# Mutating a nanobody against YolD

The target is the SPbeta prophage-derived uncharacterized protein YolD of Bacillus subtilis: MLRDRGTIKWTSMMLPEHLTQLKQDLIDVSKIEKPSLDDQQIEEMDILVSEALEFNKELQFKLFHNGFVENVTGRVHYINFEQQKLHVKDQNDNTVYINMNNIIGVTYND

The starting binder is a nanobody: EVQLLESGGGEVQPGGSLRLSCAASGFTFSRSIMSWYRQAPGKQREWVSVIDPGGTTEYAESVKGRFTISRDNAKNTLYLQMSSLRAEDTAVYYCAKAIIIAGLDYNYWGQGTLVTVKP

Predicted complex (target, then binder):
Amino acid sequence: MLRDRGTIKWTSMMLPEHLTQLKQDLIDVSKIEKPSLDDQQIEEMDILVSEALEFNKELQFKLFHNGFVENVTGRVHYINFEQQKLHVKDQNDNTVYINMNNIIGVTYND
Amino acid sequence: EVQLLESGGGEVQPGGSLRLSCAASGFTFSRSIMSWYRQAPGKQREWVSVIDPGGTTEYAESVKGRFTISRDNAKNTLYLQMSSLRAEDTAVYYCAKAIIIAGLDYNYWGQGTLVTVKP
Repeated sequence: MLRDRGTIKWTSMMLPEHLTQLKQDLIDVSKIEKPSLDDQQIEEMDILVSEALEFNKELQFKLFHNGFVENVTGRVHYINFEQQKLHVKDQNDNTVYINMNNIIGVTYND
Repeated sequence: EVQLLESGGGEVQPGGSLRLSCAASGFTFSRSIMSWYRQAPGKQREWVSVIDPGGTTEYAESVKGRFTISRDNAKNTLYLQMSSLRAEDTAVYYCAKAIIIAGLDYNYWGQGTLVTVKP
């Protein structure tokens, strides 16, 4: 995790232009297209999120972000409908913020 | 097929009250997160309130303390009790089955019911 506060990191403050461009080129080659979800898949995942919220169940979220798939595991603590974000508490009780538009998969973590 | 039918809109004086209803069918209402949205003329649709299956509610700041969302799972009906109505509450009000995945673009919407607050 990169942070700008309290620590000077060469990657945050003084990235060599050559190194940054090479990393970006490698990332661009590895990107995939956003998976398409049909209405039935969306409804099934929505029911699962609603059930997990009611029964305080842990979920695994598959997120699509900037050409890559990432996984987040935790319990939905709060849903911010104005901002379209889920507030998810992970196993260390840290809050992770998930944009609803980034979700491409949800399963129970049983 | 999901169907949502709003009713209860009308004209009301400032400070007045209205109760909106939304009859739901085609899905398991009692397990669904339900919302109200509104769209004033010339403005984007905005979120008003939400209620989850367990009865937990949230409100937009502009309506908090004046509006009350509720549900009757036996009747598959969502309600919005509006009180202390103001001119800025004039809008078409929409019932929505909130689909948490994929955001607002995939919510199922009713046709809306017009609320007009006039002197």

The site combines an acidic helix (target Asp39, Glu43, Asp46) with nonpolar side chains (target Ile42, Met45, Val49, Ile79, Phe81, Met100, Ile103). The binder's CDR3 loop supplies most starting contacts, while its Ile33, Trp47 and Val50 meet target Phe81.

All structures and binding outcomes here are computed, not measured. Each round mutates the reference, the best design so far. Numbering runs sequentially along each chain, without an antibody scheme, and residues are the binder's unless labelled as target.

## Round 1: p.Val50Met

Val50 in CDR2 rests against target Phe81. The mutant ranks about level with the reference and is set aside. Its pose is too uncertain to show what methionine touches.

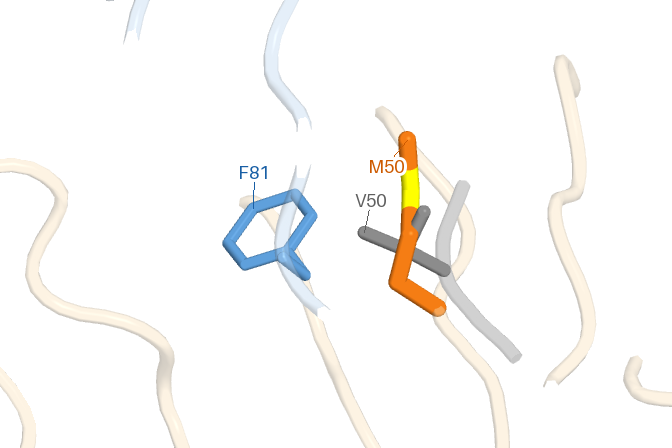
The p.Val50Met site with target Phe81, showing the old side chain in gray, the new in orange and target residues in blue. These views use one predicted model apiece and draw its polar contacts as dashes; the text counts only contacts that most of the models share.

## Round 2: p.Asp52Met and p.Gly103Phe

Asp52 in CDR2 has no stable partner, and Gly103 in CDR3 grazes target Gln84, Met100 and Asn101. Predicted binding hardly changes, so the reference stays. No reliable pose emerges to explain this.

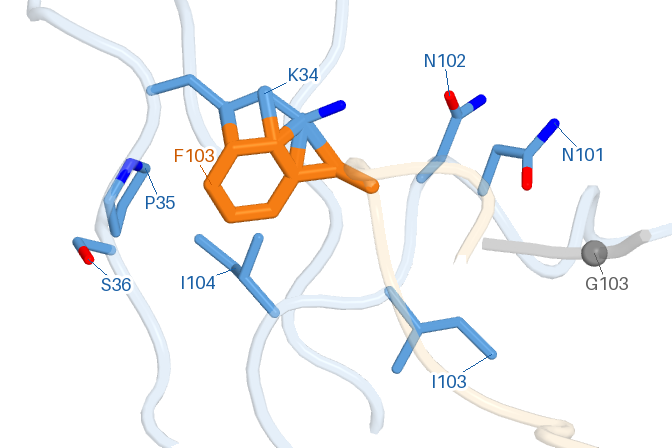
The p.Gly103Phe site, with the old binder overlaid on the new pose, near target Lys34, Pro35 and Asn101.

## Round 3: p.Ile100Leu

Ile100 in CDR3 contacts target Val49, Ile79, Leu86 and Met100. The mutant is predicted to bind far better and becomes the reference.

Leucine trades target Leu86 for target Phe81, while Ala102 and Gly103 gain backbone hydrogen bonds to target Ile103 and Met100, respectively. Moving the side-chain branch away from the backbone may let the loop settle more closely.

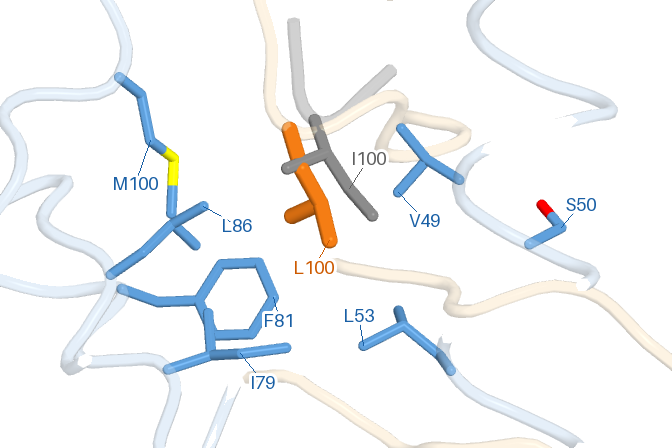
The p.Ile100Leu site among target Val49, Ile79, Phe81 and Met100.

## Round 4: p.Ile99Thr and p.Ala102Gly

In CDR3, Ile99 touches target Ile42 and Asp46, and Ala102 bonds backbone to backbone with target Met100 and Ile103. The pair ranks slightly higher and is kept.

Thr99 still touches target Ile42, Gly102 preserves the backbone bonds, and the Leu100 backbone now bonds to target Asp46. Less bulk may ease the loop's fit, though neither mutation can be credited alone.

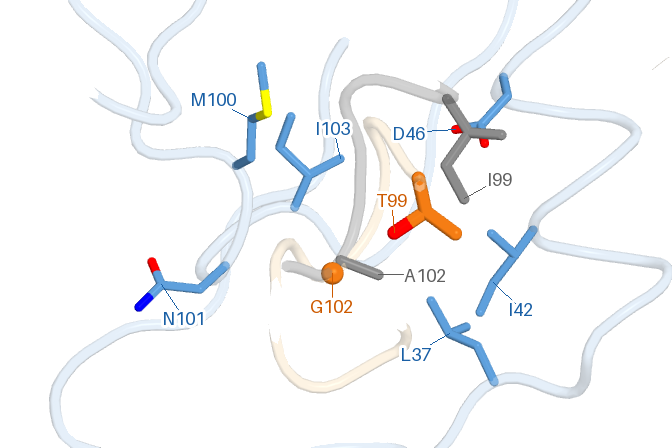
The p.Ala102Gly and p.Ile99Thr sites with target Ile42, Asp46, Met100 and Ile103.

## Round 5: p.Arg31Lys, p.Ser32Lys and p.Gly103His

In CDR1, Arg31 lies against target Ile47 and Ser32 brushes target Glu43. Gly103 bonds to the backbone of target Met100. This design scores far below the reference and is dropped.

Lys32 forms a salt bridge with target Glu43, but Lys31 has no steady partner, and His103 meets target Asn101 without the old backbone bond. Disturbed CDR3 packing may outweigh the new charge pairing.

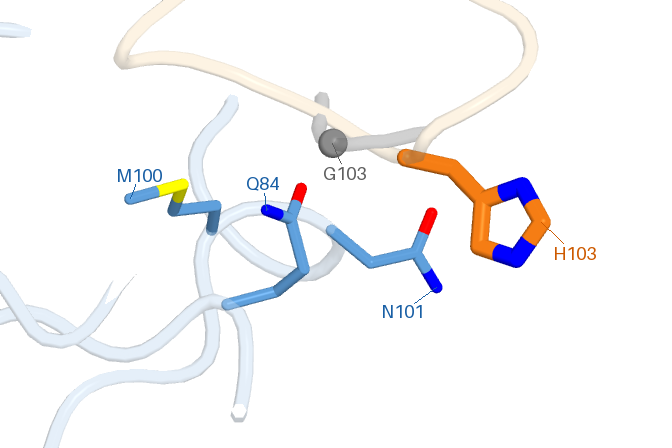
The p.Gly103His site with target Gln84, Met100 and Asn101.

## Round 6: p.Glu58Gln

Glu58 in CDR2 only skims target Tyr78. The mutation is expected to help and is carried forward.

Gln58 hydrogen-bonds to the backbone of target Ile79 and Phe81 and leans on the latter. The benefit may come from these contacts or simply from removing a negative charge facing an acidic target.

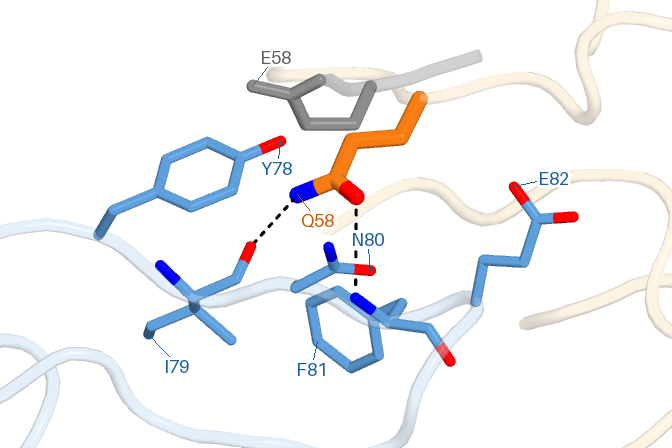
The p.Glu58Gln site with target Tyr78, Ile79 and Phe81.

## Round 7: p.Gln58Tyr and p.Ile101Asn

Gln58 makes the bonds just described, and Ile101 in CDR3 contacts target Met45, Asp46 and Ile103. The pair is predicted to bind worse and is discarded.

Tyr58 touches target Phe81 without the hydrogen bonds. Asn101 adds bonds to target Met45 and Asp46, but these may not repay the cost of burying a polar amide among nonpolar groups.

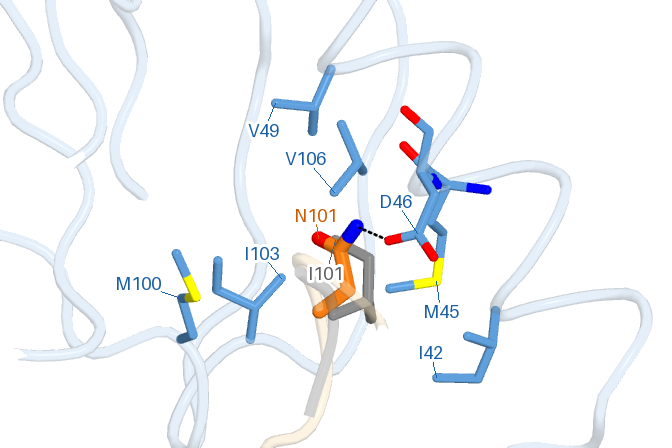
The p.Ile101Asn site with target Met45, Asp46 and Ile103.

## Round 8: p.Gly102Ala

Gly102 pairs with the backbone of target Met100 and Ile103. Restoring alanine ranks far lower, so glycine stays.

The pairing survives, but Leu100 loses its packing against target Asp46 and Met100. Even a methyl group apparently shifts this version of the loop.

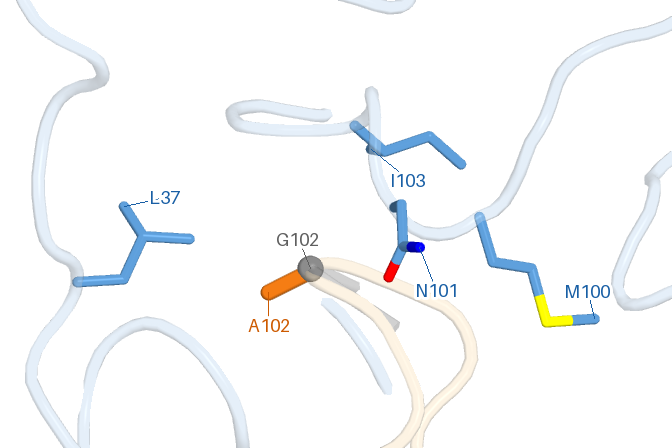
The p.Gly102Ala site with target Leu37, Met100 and Ile103.

## Round 9: p.Gln58Tyr

Gln58, bonded to the backbone of target Ile79 and Phe81, now changes alone. The ranking is essentially unchanged, and glutamine remains.

Tyr58 keeps only the packing against target Phe81, so the hydrogen bonds seem dispensable. Asn101 was therefore the likelier liability in round 7.

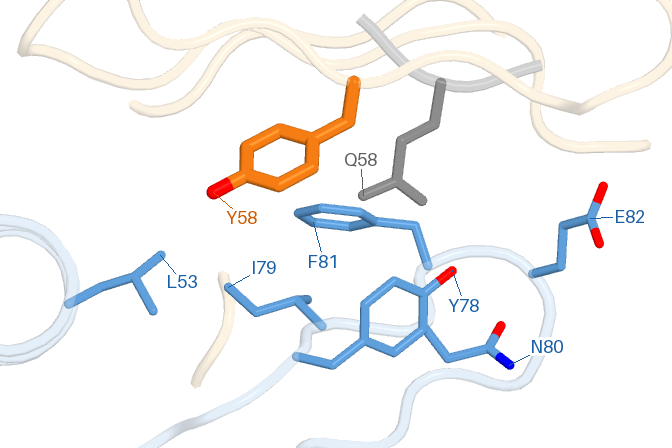
The p.Gln58Tyr site with target Tyr78, Ile79 and Phe81.

## Round 10: p.Ile101Val

Ile101 sits against target Met45, Asp46 and Ile103. Valine scores about the same and is not adopted.

It still reaches target Met45 and Ile103 and keeps a backbone bond to target Asp46, suggesting that a smaller nonpolar group suffices.

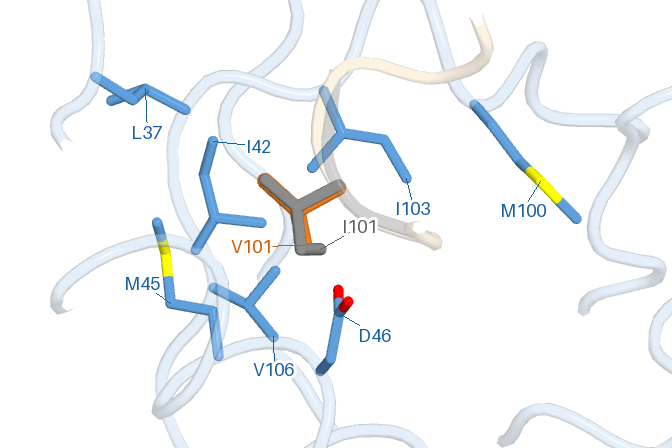
The p.Ile101Val site with target Met45, Asp46 and Ile103.

## Round 11: p.Thr99Phe, p.Ile101Val and p.Leu104Ala

Within CDR3, Thr99 touches target Ile42, Ile101 meets target Met45, Asp46 and Ile103, and Leu104 lies against target Gln84. Predicted binding is similar, leaving the reference in place.

Phe99 adds contact with target Asp46, Val101 keeps the same neighbours, and the Ala104 backbone bonds to target Gln84. These gains may offset packing lost at Leu100.

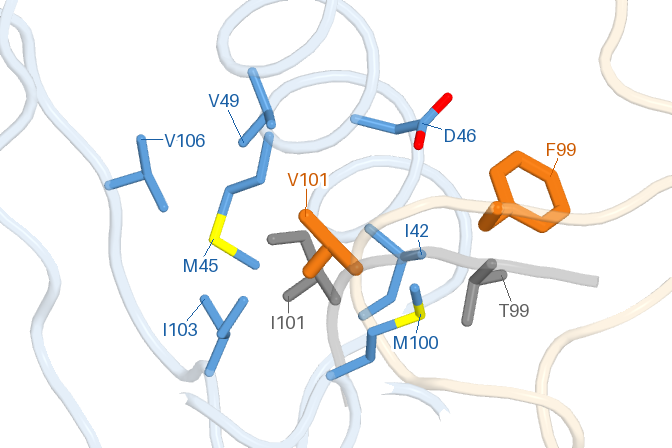
The p.Ile101Val and p.Thr99Phe sites with target Ile42, Met45 and Asp46.

## Round 12: p.Gly102Phe and p.Tyr106Thr

Gly102 bonds to target Met100 and Ile103. Tyr106, also in CDR3, contacts target Leu37 and Ile42, bonding to the former's backbone. The design ranks far lower and is rejected.

Phe102 reaches target Lys34 through Leu37, yet Leu100 and Gly103 lose contacts, and Thr106 retains only target Ile42. Bulk at 102 probably displaces the loop, although Thr106 may share the blame.

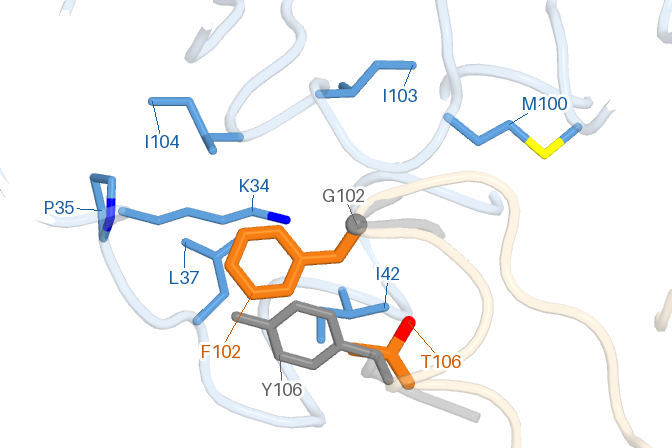
The p.Gly102Phe and p.Tyr106Thr sites with target Lys34, Leu37 and Ile42.

## Round 13: p.Ile33Tyr, p.Leu100Ala and p.Tyr106Arg

Ile33 in CDR1 touches target Phe81, Leu100 contacts target Asp46, Val49, Ile79, Phe81 and Met100, and Tyr106 meets target Leu37 and Ile42. The combination scores above the reference and replaces it.

Ala100 keeps only its backbone bond to target Asp46, while Tyr33 spreads over target Asp46, Ile79 and Phe81, plausibly covering surface that leucine vacates. Arg106 retains tyrosine's partners and adds a salt bridge to target Asp39. The individual contributions are unresolved.

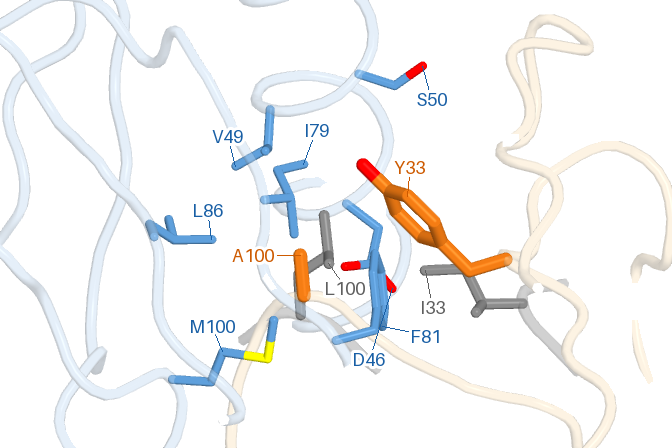
The p.Leu100Ala and p.Ile33Tyr sites with target Asp46, Ile79 and Phe81.

## Round 14: p.Tyr108Asn

Tyr108 in CDR3 hydrogen-bonds to target Asp39. The mutation is expected to hurt and is not kept. Asn108 makes no lasting contact, probably because it is too short to reach.

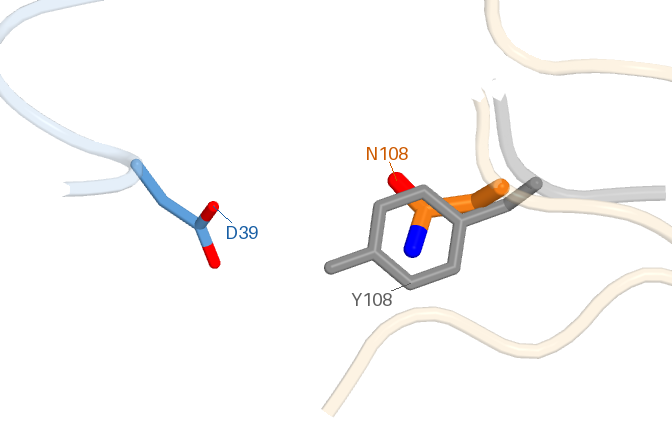
The p.Tyr108Asn site with target Asp39.

## Round 15: p.Tyr33Met, p.Gly102Met and p.Gly103His

Tyr33 covers target Asp46, Ile79 and Phe81, Gly102 bonds to target Met100, and Gly103 grazes target Gln84, Met100 and Asn101. The mutant is predicted to bind far worse, and the reference stands.

Met33 retains only target Phe81. Met102 touches target Gln84, Met100 and Asn101 but loses the backbone bond, and His103 meets target Leu37, Ile42 and Ile103. Replacing the glycines seems to rearrange the loop, though losing the tyrosine may also matter.

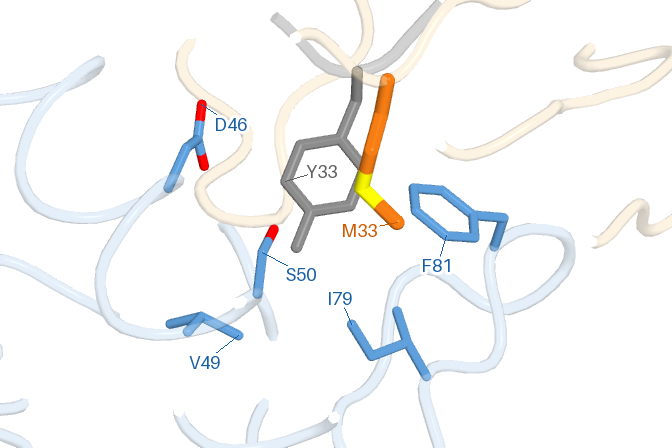
The p.Tyr33Met site with target Asp46, Ile79 and Phe81.

## Round 16: p.Thr99Arg

Thr99 now hydrogen-bonds to target Asp46. Arginine ranks slightly lower, so threonine stays.

Arg99 forms salt bridges with target Asp39, Glu43 and Asp46, while Arg31 switches its bridge from target Glu43 to target Glu51. The arginines may compete for the same acidic patch.

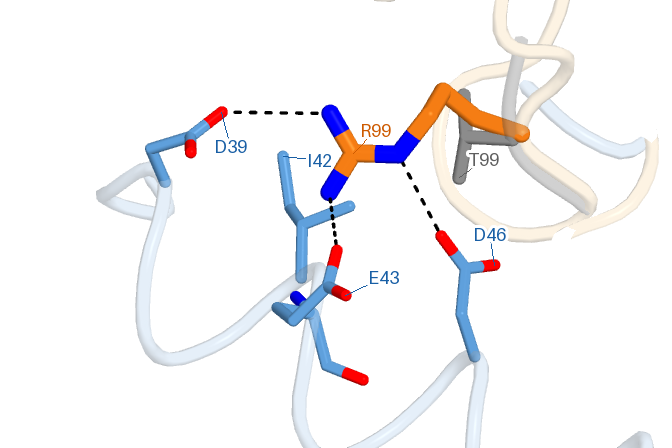
The p.Thr99Arg site with target Asp39, Glu43 and Asp46.

## Round 17: p.Tyr33His and p.Ile101Val

Tyr33 lies over target Asp46, Ile79 and Phe81, and Ile101 touches target Ile42, Met45 and Ile103. The pair scores slightly below the reference and is dropped.

His33 hydrogen-bonds to target Asp46 and Ser50 but leaves target Ile79, and Val101 leaves target Ile42. Since valine was neutral earlier, the smaller, more polar ring is the likelier cause.

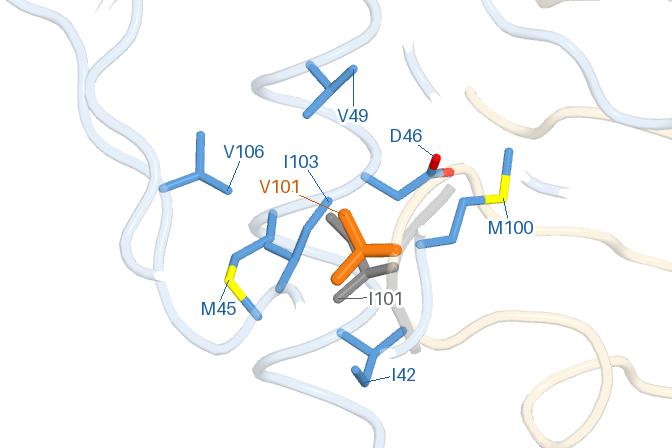
The p.Ile101Val site with target Ile42, Met45 and Ile103.

## Round 18: p.Arg31Lys and p.Ala100Leu

Arg31 forms a salt bridge with target Glu43 and touches target Ile47, while the Ala100 backbone bonds to target Asp46. The ranking barely moves, and neither mutation is kept.

Leu100 regains its nonpolar contacts, but Lys31 lacks the bridge and Pro53 loses target Ile47 and Ser50. The effects may cancel, or leucine may add little beside Tyr33.

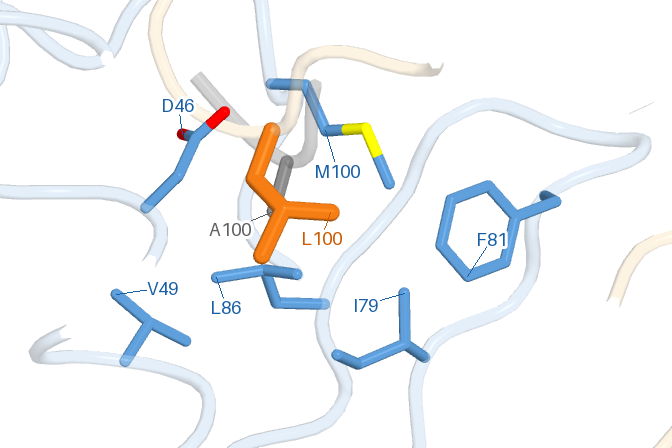
The p.Ala100Leu site with target Val49, Ile79, Phe81 and Met100.

## Round 19: p.Gln58Val

Gln58 bonds to the backbone of target Ile79. Valine is predicted to bind about equally well, and the reference is retained.

Val58 rests against target Tyr78 without that bond. With tyrosine and valine both matching glutamine, the gain in round 6 probably reflects removal of glutamate's charge.

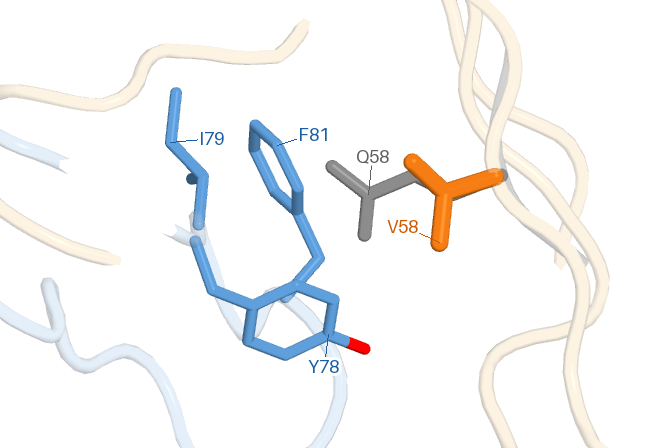
The p.Gln58Val site with target Tyr78, Ile79 and Phe81.

## The final design

The best design comes from round 13: EVQLLESGGGEVQPGGSLRLSCAASGFTFSRSYMSWYRQAPGKQREWVSVIDPGGTTQYAESVKGRFTISRDNAKNTLYLQMSSLRAEDTAVYYCAKATAIGGLDRNYWGQGTLVTVKP

It carries p.Ile33Tyr, p.Glu58Gln, p.Ile99Thr, p.Ile100Ala, p.Ala102Gly and p.Tyr106Arg. It is predicted to bind far better than the start, with a confidently modelled interface.

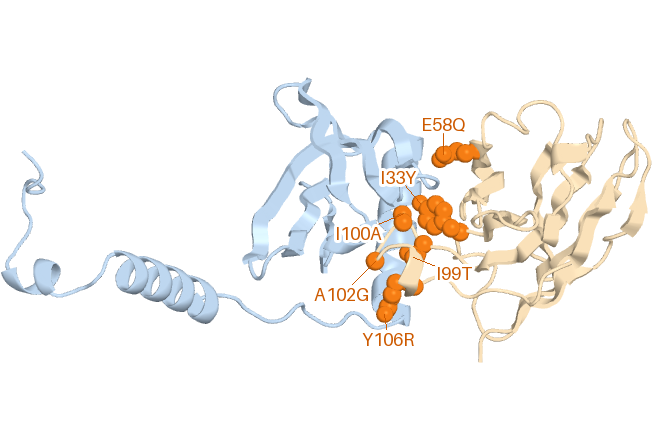
The final complex, with the target pale blue, the binder pale orange and side chains that differ from the start as orange spheres.

## What YolD wants from a binder

The predictions favor a CDR3 that lies close enough to bond through its backbone to target Asp46 and Met100, with glycine at 102 and isoleucine or valine at 101 against target Met45 and Ile103. They also favor covering target Ile79 and Phe81, either with Leu100 or with Tyr33 beside Ala100.

Along the acidic helix, the preferred design pairs Arg31 with target Glu43, Thr99 with target Asp46, and Arg106 and Tyr108 with target Asp39. Position 58 accepts varied uncharged side chains.

The predictions argue against any side chain at 102, glutamate at 58 and shortening Tyr108 to asparagine. Asn101 and His103 are also suspect, though tested only in combinations. Extra salt bridges bring no assured predicted gain when they come at the expense of existing contacts.